Design review of a minibinder against a DUF3291 domain-containing protein

Target sequence: MSLFSVEYRLKKQMKEVKCLKYRSLKLFRIVYTMTLWRDHEHMLEFRNNGEHRNVMKDIGKIAVYGAYVSYETEKSPSWKSAIKVLNEKGKKVNY

Starting binder sequence: MERFVVAFNRLALRPPDGAPDLTPEVLKARGYTDEEIRRINAEQIEAGRGVALEDPDFNGSDVEPSPERVLRAVREVLEAL

Structure prediction before any mutation:
């Protein structure tokens, strides 16, 4: 399981469940991803099902730790603002 | 006013065995400035072994992100760390 194959399959699922926008940034071994959704229900449909669910079963093969947050916004946030929210309110996870 | 939901994730990849631990945080701890870190990342892209970021238009187009958008994103992230 490689990062490229994971991203490819997840992008397909994102389109199927109506993700509005996807951005990613890789700095060395750190990968940031940002997705925008019409509402919380659409975001949870992505996160809890399909390829995302399958990827998360094996995520420890490619990753060691991470953090995540979701929140309401009036527009797609800047990278700077998203990182601030992640640092302040994010849930940290070890894989 | 319309409201949306954003989901934002940070994932630390498993380094290969024997590889140096290169993250922005490690480089900052070693005394590198944000601009130096950005330049090192860009040099890896130029050498063809890059950890380049793709910032595509998600709406189903195979669009390469502009260099300016990538540089802006990198600077924003490094500034916020």
């Amino acid at each position: 399981m490689s990062l490229f194959s994971v991203e490819y399959r997840l992008k397909k699922q994102m389109k199927e469940v109506k993700c509005l926008k996807y951005r990613s940034l890789k700095l060395f071994r750190i990968v940031y991803t940002m997705t925008l959704w019409r509402d919380h229900e659409h975001m949870l449909e992505f996160r809890n099902n399909g390829e995302h669910r399958n990827v998360m079963k094996d995520i420890g093969k490619i990753a060691v730790y991470g953090a995540y947050v979701s929140y309401e916004t009036e527009k797609s946030p800047s990278w700077k603002s998203a990182i601030k929210v992640l640092n302040e309110k994010g849930k940290k996870v070890n894989y | 006013m319309e409201r949306f939901v954003v989901a934002f994730n940070r994932l630390a990849l498993r380094p290969p065995d024997g590889a140096p631990d290169l993250t922005p945080e490690v480089l900052k701890a070693r005394g590198y400035t944000d601009e130096e870190i950005r330049r090192i990342n860009a040099e890896q892209i130029e050498a063809g072994r890059g950890v380049a970021l793709e910032d595509p238009d998600f709406n189903g187009s195979d669009v390469e992100p502009s260099p300016e958008r990538v540089l802006r994103a990198v600077r924003e992230v490094l500034e916020a760390l």

All structures were computer models, and every effect on binding was predicted from them rather than measured.

1. The first mutant combined p.Gln44Ala and p.Glu46Arg in the binder's second helix. Gln44 had rested against target Phe28, while Glu46 had no lasting contact with the target. Computationally, this mutant bound comparably to the starting design, which was kept. Neither new residue engaged the target steadily, suggesting that the glutamine's contact with Phe28 was dispensable.

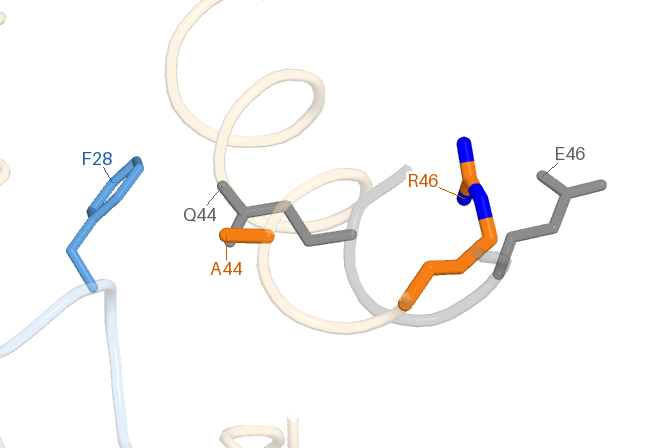
Binder mutations p.Gln44Ala and p.Glu46Arg with target Phe28, showing old side chains in gray, new ones in orange and the target in blue. In every panel, a dashed line is a polar contact in that particular model; the text counts only contacts that most of the models share.

2. The mutations p.Phe4Met and p.Phe8Met replaced aromatic rings on the binder's first strand. Phe4 had touched target Leu20, Leu36 and Glu74, and Phe8 had sat among target residues including Tyr32, Met34, Trp79 and Ile83. Predicted association was disfavored relative to the starting design, and the pair was dropped. The methionines kept the backbone hydrogen bonds and most of the same neighbors. Flexible chains may have filled this largely hydrophobic surface less well than rigid rings, although neither mutation was tested alone.

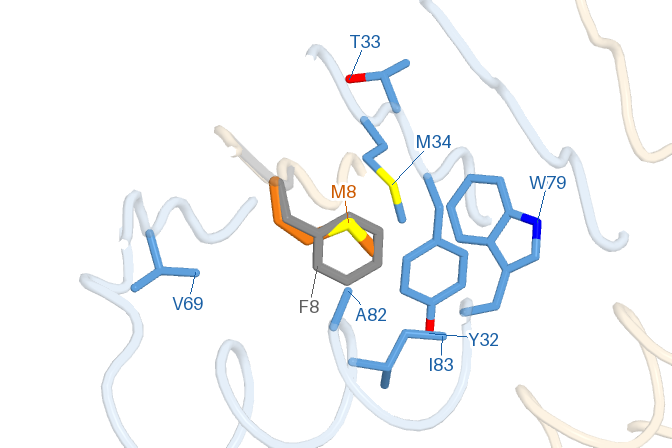
Binder p.Phe8Met among target Tyr32, Met34, Trp79 and Ile83.

3. The mutation p.Pro56His changed a binder loop residue that had only grazed target Lys11 and Tyr22. In the model, the mutant appeared to bind about as tightly as the starting design, so proline stayed. His56 lay against target Tyr22 and formed a backbone hydrogen bond with it. The added contact may have been offset by the loss of proline's rigidity.

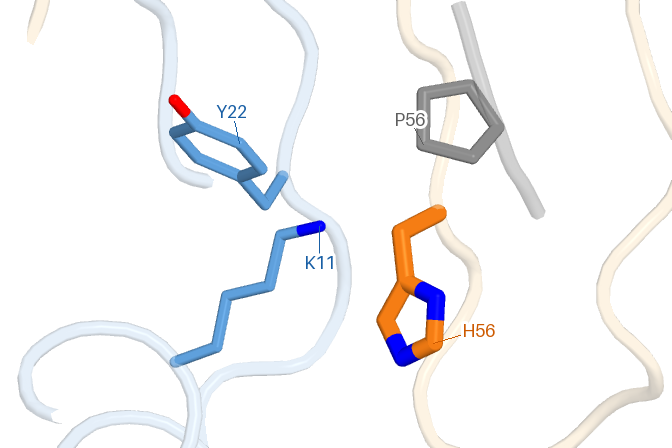
Binder p.Pro56His with target Lys11 and Tyr22.

4. This mutant paired p.Arg3His, near the binder's amino terminus, with p.Ala73Ile in its third helix. Arg3 had made a salt bridge to target Glu72 and a backbone hydrogen bond to target Arg38, while Ala73 had touched target Leu25 and Trp79. The interaction was predicted to be essentially unaffected, and neither mutation was kept. His3 only skimmed the target, and Ile73 retained the Trp79 contact. The salt bridge perhaps mattered little, or new backbone bonds from binder Gly50 and Ala52 compensated for it.

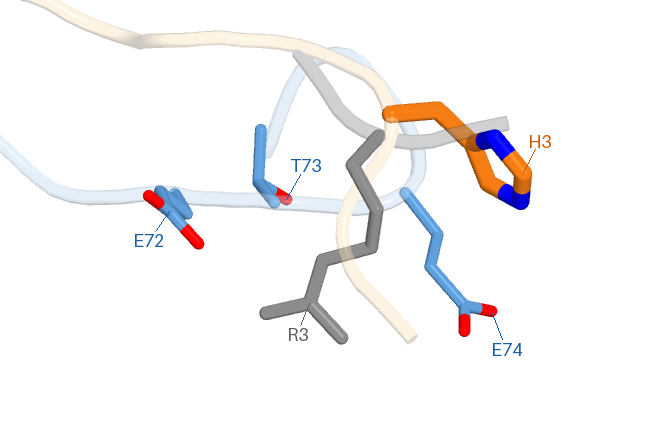
Binder p.Arg3His beside target Glu72, Thr73 and Glu74.

5. On the binder's first strand, p.Ala12Phe enlarged a residue that had touched target Tyr65 and paired with the backbone of target Val64 and Tyr65. Computed binding was comparable to that of the best design so far, and alanine remained. Phe12 preserved those interactions and reached target Ile30, while binder Leu11 lost contact with target Ile59 and Ala63. There seemed to be room for a ring, but at some cost to neighboring packing.

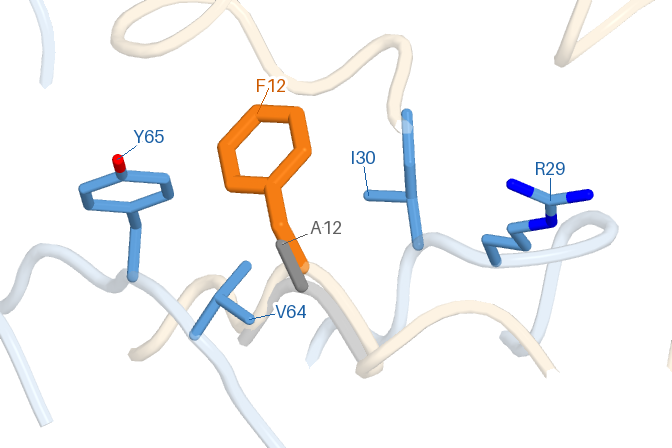
Binder p.Ala12Phe with target Arg29, Ile30, Val64 and Tyr65.

6. On the binder's second strand, p.Ala52Gly removed the methyl group from a residue with no persistent target contact. Predicted association was on par with the best design so far, which stayed unchanged. Gly52 formed a backbone hydrogen bond with target Lys26, and binder Glu54 paired with target Ser24. Glycine's greater flexibility may have canceled any benefit from the added strand pairing.

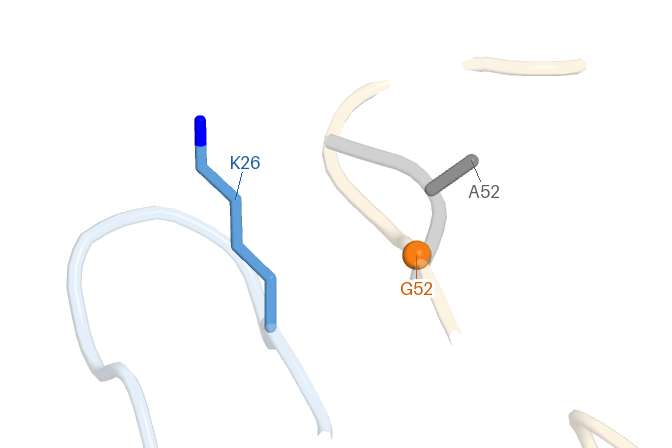
Binder p.Ala52Gly beside target Lys26.

7. The mutations p.Leu27Val and p.Ala80Gly shortened side chains in the binder's first and third helices. Binder Leu27 had leaned on target Phe28, and Ala80 on target Lys80 and Ile83. The modeled binder appeared to hold the target about as tightly as before, and the pair was not retained. Val27 still reached Phe28, whereas Gly80 exchanged its packing for a backbone hydrogen bond to target Asn87. Neither original side chain seemed essential.

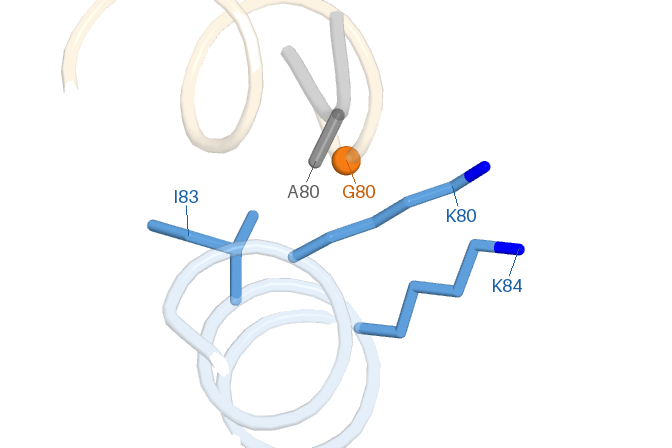
Binder p.Ala80Gly with target Lys80, Ile83 and Lys84.

8. The mutation p.Val5Asp put a charge on the binder's first strand, where Val5 had contacted target Asp39, His40 and Met43 and paired with the backbone of target Trp37. The predicted interaction was largely unaffected, so valine stayed. Asp5 kept the backbone pairing and hydrogen-bonded to His40, but lost Met43. A polar interaction apparently replaced a hydrophobic one at little net cost.

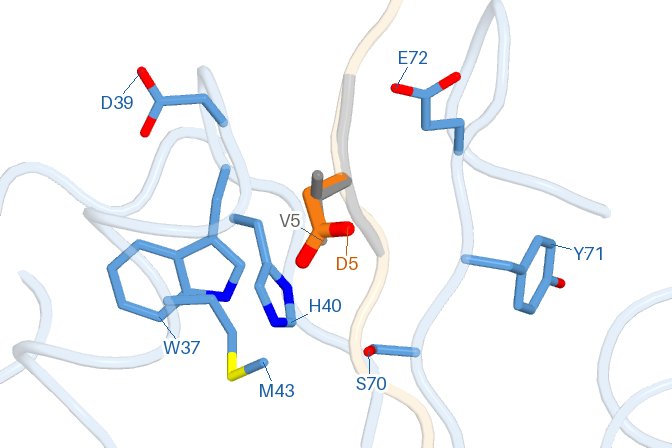
Binder p.Val5Asp with target Trp37, Asp39, His40 and Met43.

9. This mutant carried p.Phe8Trp and p.Arg10Lys on the binder's first strand. Phe8 had occupied the hydrophobic patch around target Met34 and Trp79, while Arg10 had lain along target Ile30, Tyr32 and Leu86 and hydrogen-bonded to target Asn87. Computationally, it bound more favorably than the starting design and became the best design so far. Trp8 contacted target Thr33, Met34, Trp79 and Ala82, Lys10 retained Ile30 and Tyr32, and both kept their backbone bonds. The broader indole may have filled the patch more snugly, but neither residue gained partners, and their contributions could not be separated.

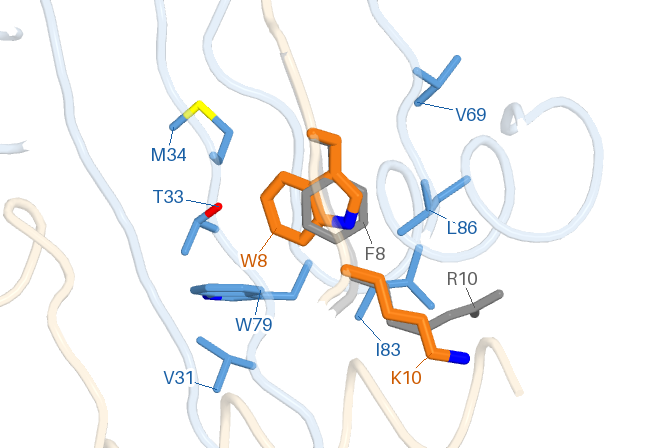
Binder p.Phe8Trp and p.Arg10Lys with target Thr33, Met34, Trp79 and Leu86.

10. With Trp8 and Lys10 carried forward, p.Phe4Val shrank a first-strand residue that had touched target Leu20, Leu36, Arg38 and Glu74. Predicted association was on par with the best design so far, and phenylalanine remained. Val4 contacted target Leu36 and Thr73 and kept its backbone bond to Thr73. A ring thus seemed unnecessary here, hinting that position 8 had been the more sensitive site in the double methionine mutant.

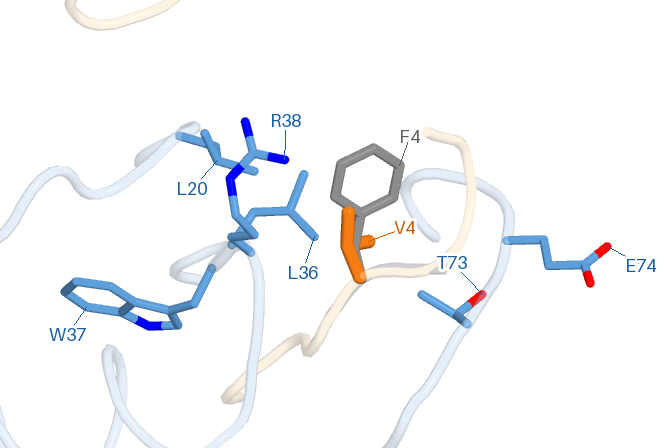
Binder p.Phe4Val with target Leu20, Leu36, Thr73 and Glu74.

11. In the loop before the binder's first helix, p.Thr23Asp replaced a residue that had rested on target Ile30. In the prediction, the mutant appeared to bind less tightly than the best design so far, and it was set aside. Asp23 kept that contact and added a hydrogen bond to target Tyr65, but binder Asp21 lost its salt bridge to target Arg29, and binder Pro24 left target Phe28. Another negative charge so near Asp21 may have unsettled the loop.

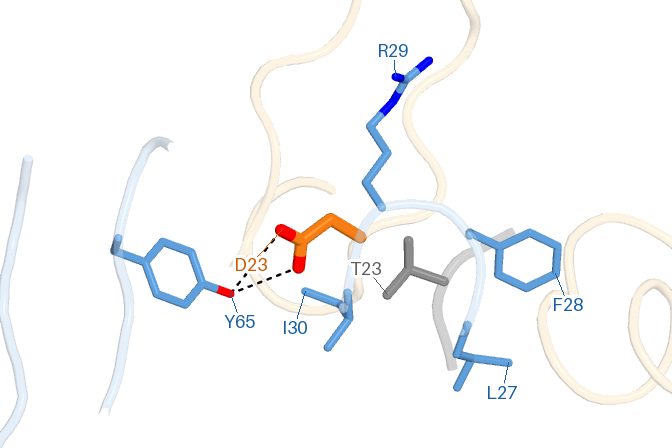
Binder p.Thr23Asp with target Phe28, Arg29, Ile30 and Tyr65.

12. In the binder's second helix, p.Asn41Tyr replaced a small polar residue that had touched target Phe28. The interaction was predicted to be strongly favored, and this mutant became the best design so far. Tyr41 lay against both Leu27 and Phe28 of the target, although binder Pro24 and Val77 shed some contacts. An aromatic ring probably covered these hydrophobic side chains better than an amide could. Because the mutation was made alone, the gain could be assigned to it.

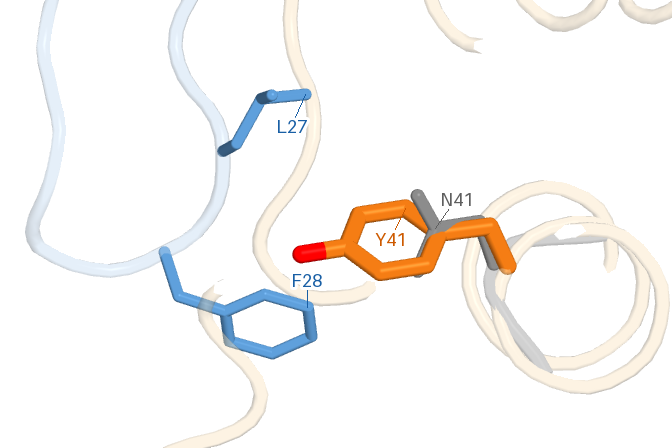
Binder p.Asn41Tyr with target Leu27 and Phe28.

13. On the design now carrying Tyr41, p.Ala12Val and p.Ala80Ile introduced branched side chains into the first strand and third helix. Ala12 had touched target Tyr65, and Ala80 target Lys80 and Ile83. Computed binding compared unfavorably with the best design so far, so both alanines stayed. Val12 added packing against target Val64, Ile80 kept the same partners, and binder Glu79 lost its packing against target Lys80. Since position 12 had tolerated phenylalanine, crowding from branching near the backbone or from bulk at position 80 was plausible, but the cause was not isolated.

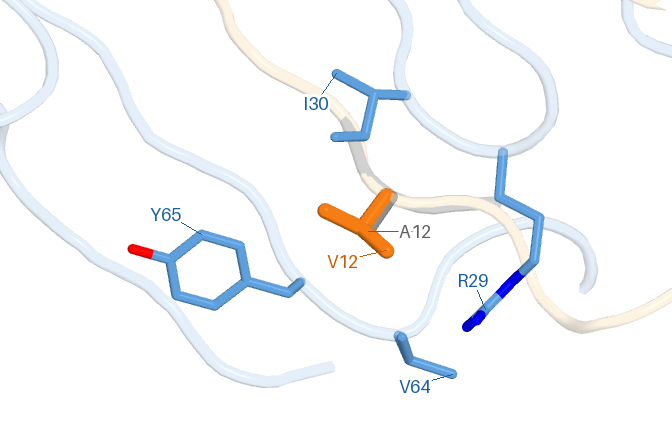
Binder p.Ala12Val with target Arg29, Ile30, Val64 and Tyr65.

14. The loop mutation p.Pro56His recurred in the updated binder, where Pro56 had been in contact with target Lys21. Predicted association was level with the best design so far, and the mutation was not adopted. His56 again rested on target Tyr22 and bonded to its backbone, while the salt bridge to Lys21 passed from binder Asp57 to Asp55. The loop seemed able to exchange contacts without a net benefit.

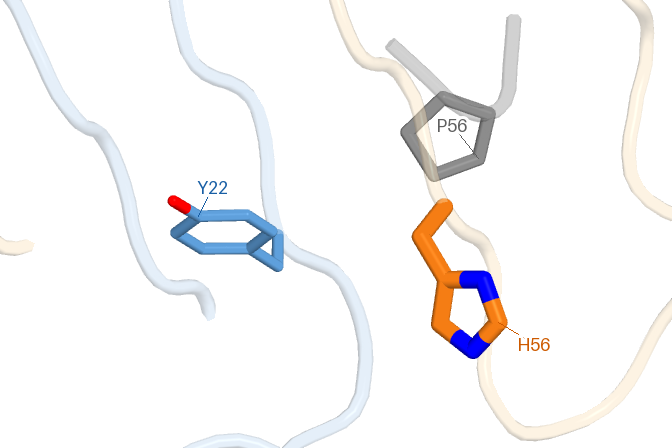
Binder p.Pro56His beside target Tyr22, with the old binder superimposed on the new pose.

15. In the binder's third helix, p.Val74Ala trimmed a residue that had only brushed target Leu27. The interaction was predicted to be strongly disfavored, and valine was retained. Ala74 made only marginal contact with target Leu25 and Leu27, and the interface contacts did not explain so large a loss. Valine may have supported the binder's own core or the placement of this helix.

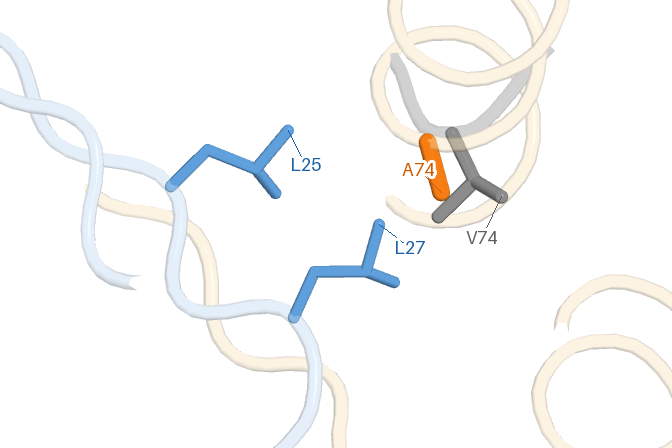
Binder p.Val74Ala with target Leu25 and Leu27.

16. The mutation p.Ala19Met lengthened a binder loop residue that had made no sustained contact with the target. The modeled mutant appeared to bind about as tightly as the best design so far and was not carried forward. Met19 reached only the fringe of target Phe28, probably burying too little surface to matter.

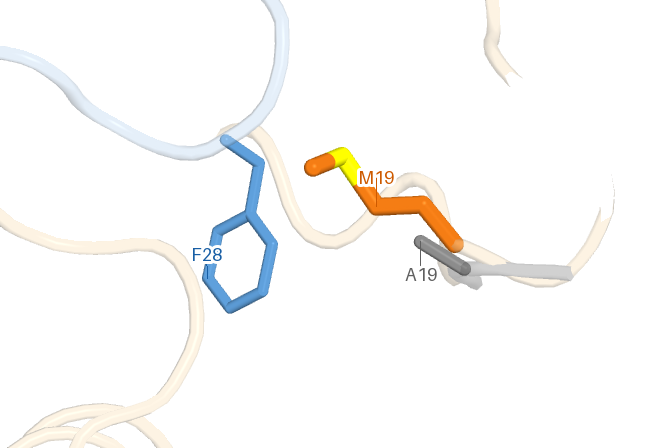
Binder p.Ala19Met with target Phe28.

17. At the end of the binder's first strand, p.Leu13Met replaced a residue that had touched target Arg29 and Val31 and paired with the Arg29 backbone. The predicted interaction was essentially unaffected, so leucine stayed. Met13 kept its hold on Arg29 and exchanged Val31 for target Leu3, apparently an even trade between similarly sized hydrophobic side chains.

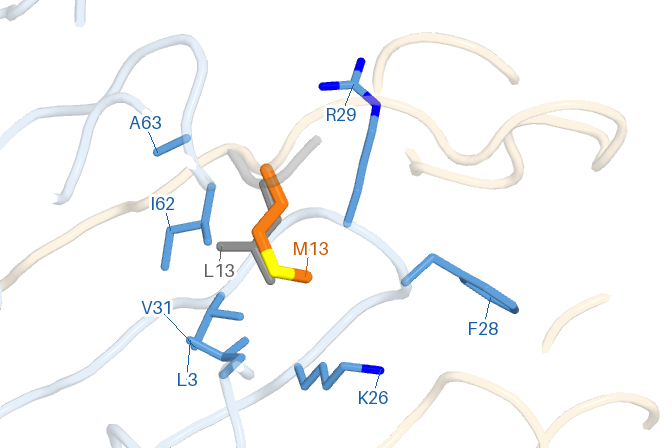
Binder p.Leu13Met with target Leu3, Arg29 and Val31.

The best design overall was mutant 12, which carried p.Phe8Trp, p.Arg10Lys and p.Asn41Tyr. It was predicted to bind far better than the starting design, and its interface was modeled with confidence.

Final binder sequence: MERFVVAWNKLALRPPDGAPDLTPEVLKARGYTDEEIRRIYAEQIEAGRGVALEDPDFNGSDVEPSPERVLRAVREVLEAL

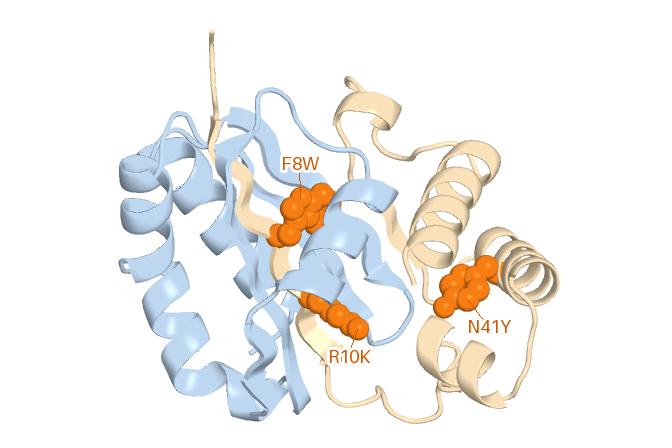
The whole final complex, with the target in pale blue, the binder in pale orange and side chains that differ from the start as orange spheres.

The predictions favored a binder whose first strand, residues 4 to 13, paired with target strands on both sides, along Arg29 to Trp37 and Val64 to Thr73. On that framework they preferred a large aromatic residue at binder position 8, facing target Met34 and Trp79, together with lysine at position 10 against target Ile30 and Tyr32. The clearest single gain came from tyrosine at binder position 41, covering target Leu27 and Phe28. The binder's third helix supplied further hydrophobic contact through Ala73, Val77 and Ala80, and Val74 was strongly preferred to alanine despite its slight contact with the target.

The predictions argued against alanine at binder position 74, aspartate at 23, methionines at 4 and 8 together, and valine at 12 combined with isoleucine at 80. Binder positions 5, 13, 19, 52 and 56 tolerated the substitutions tried without improving. Extra hydrogen bonds did not by themselves raise predicted affinity, and the favored designs instead placed larger aromatic side chains on the target's hydrophobic patches while preserving the strand pairing.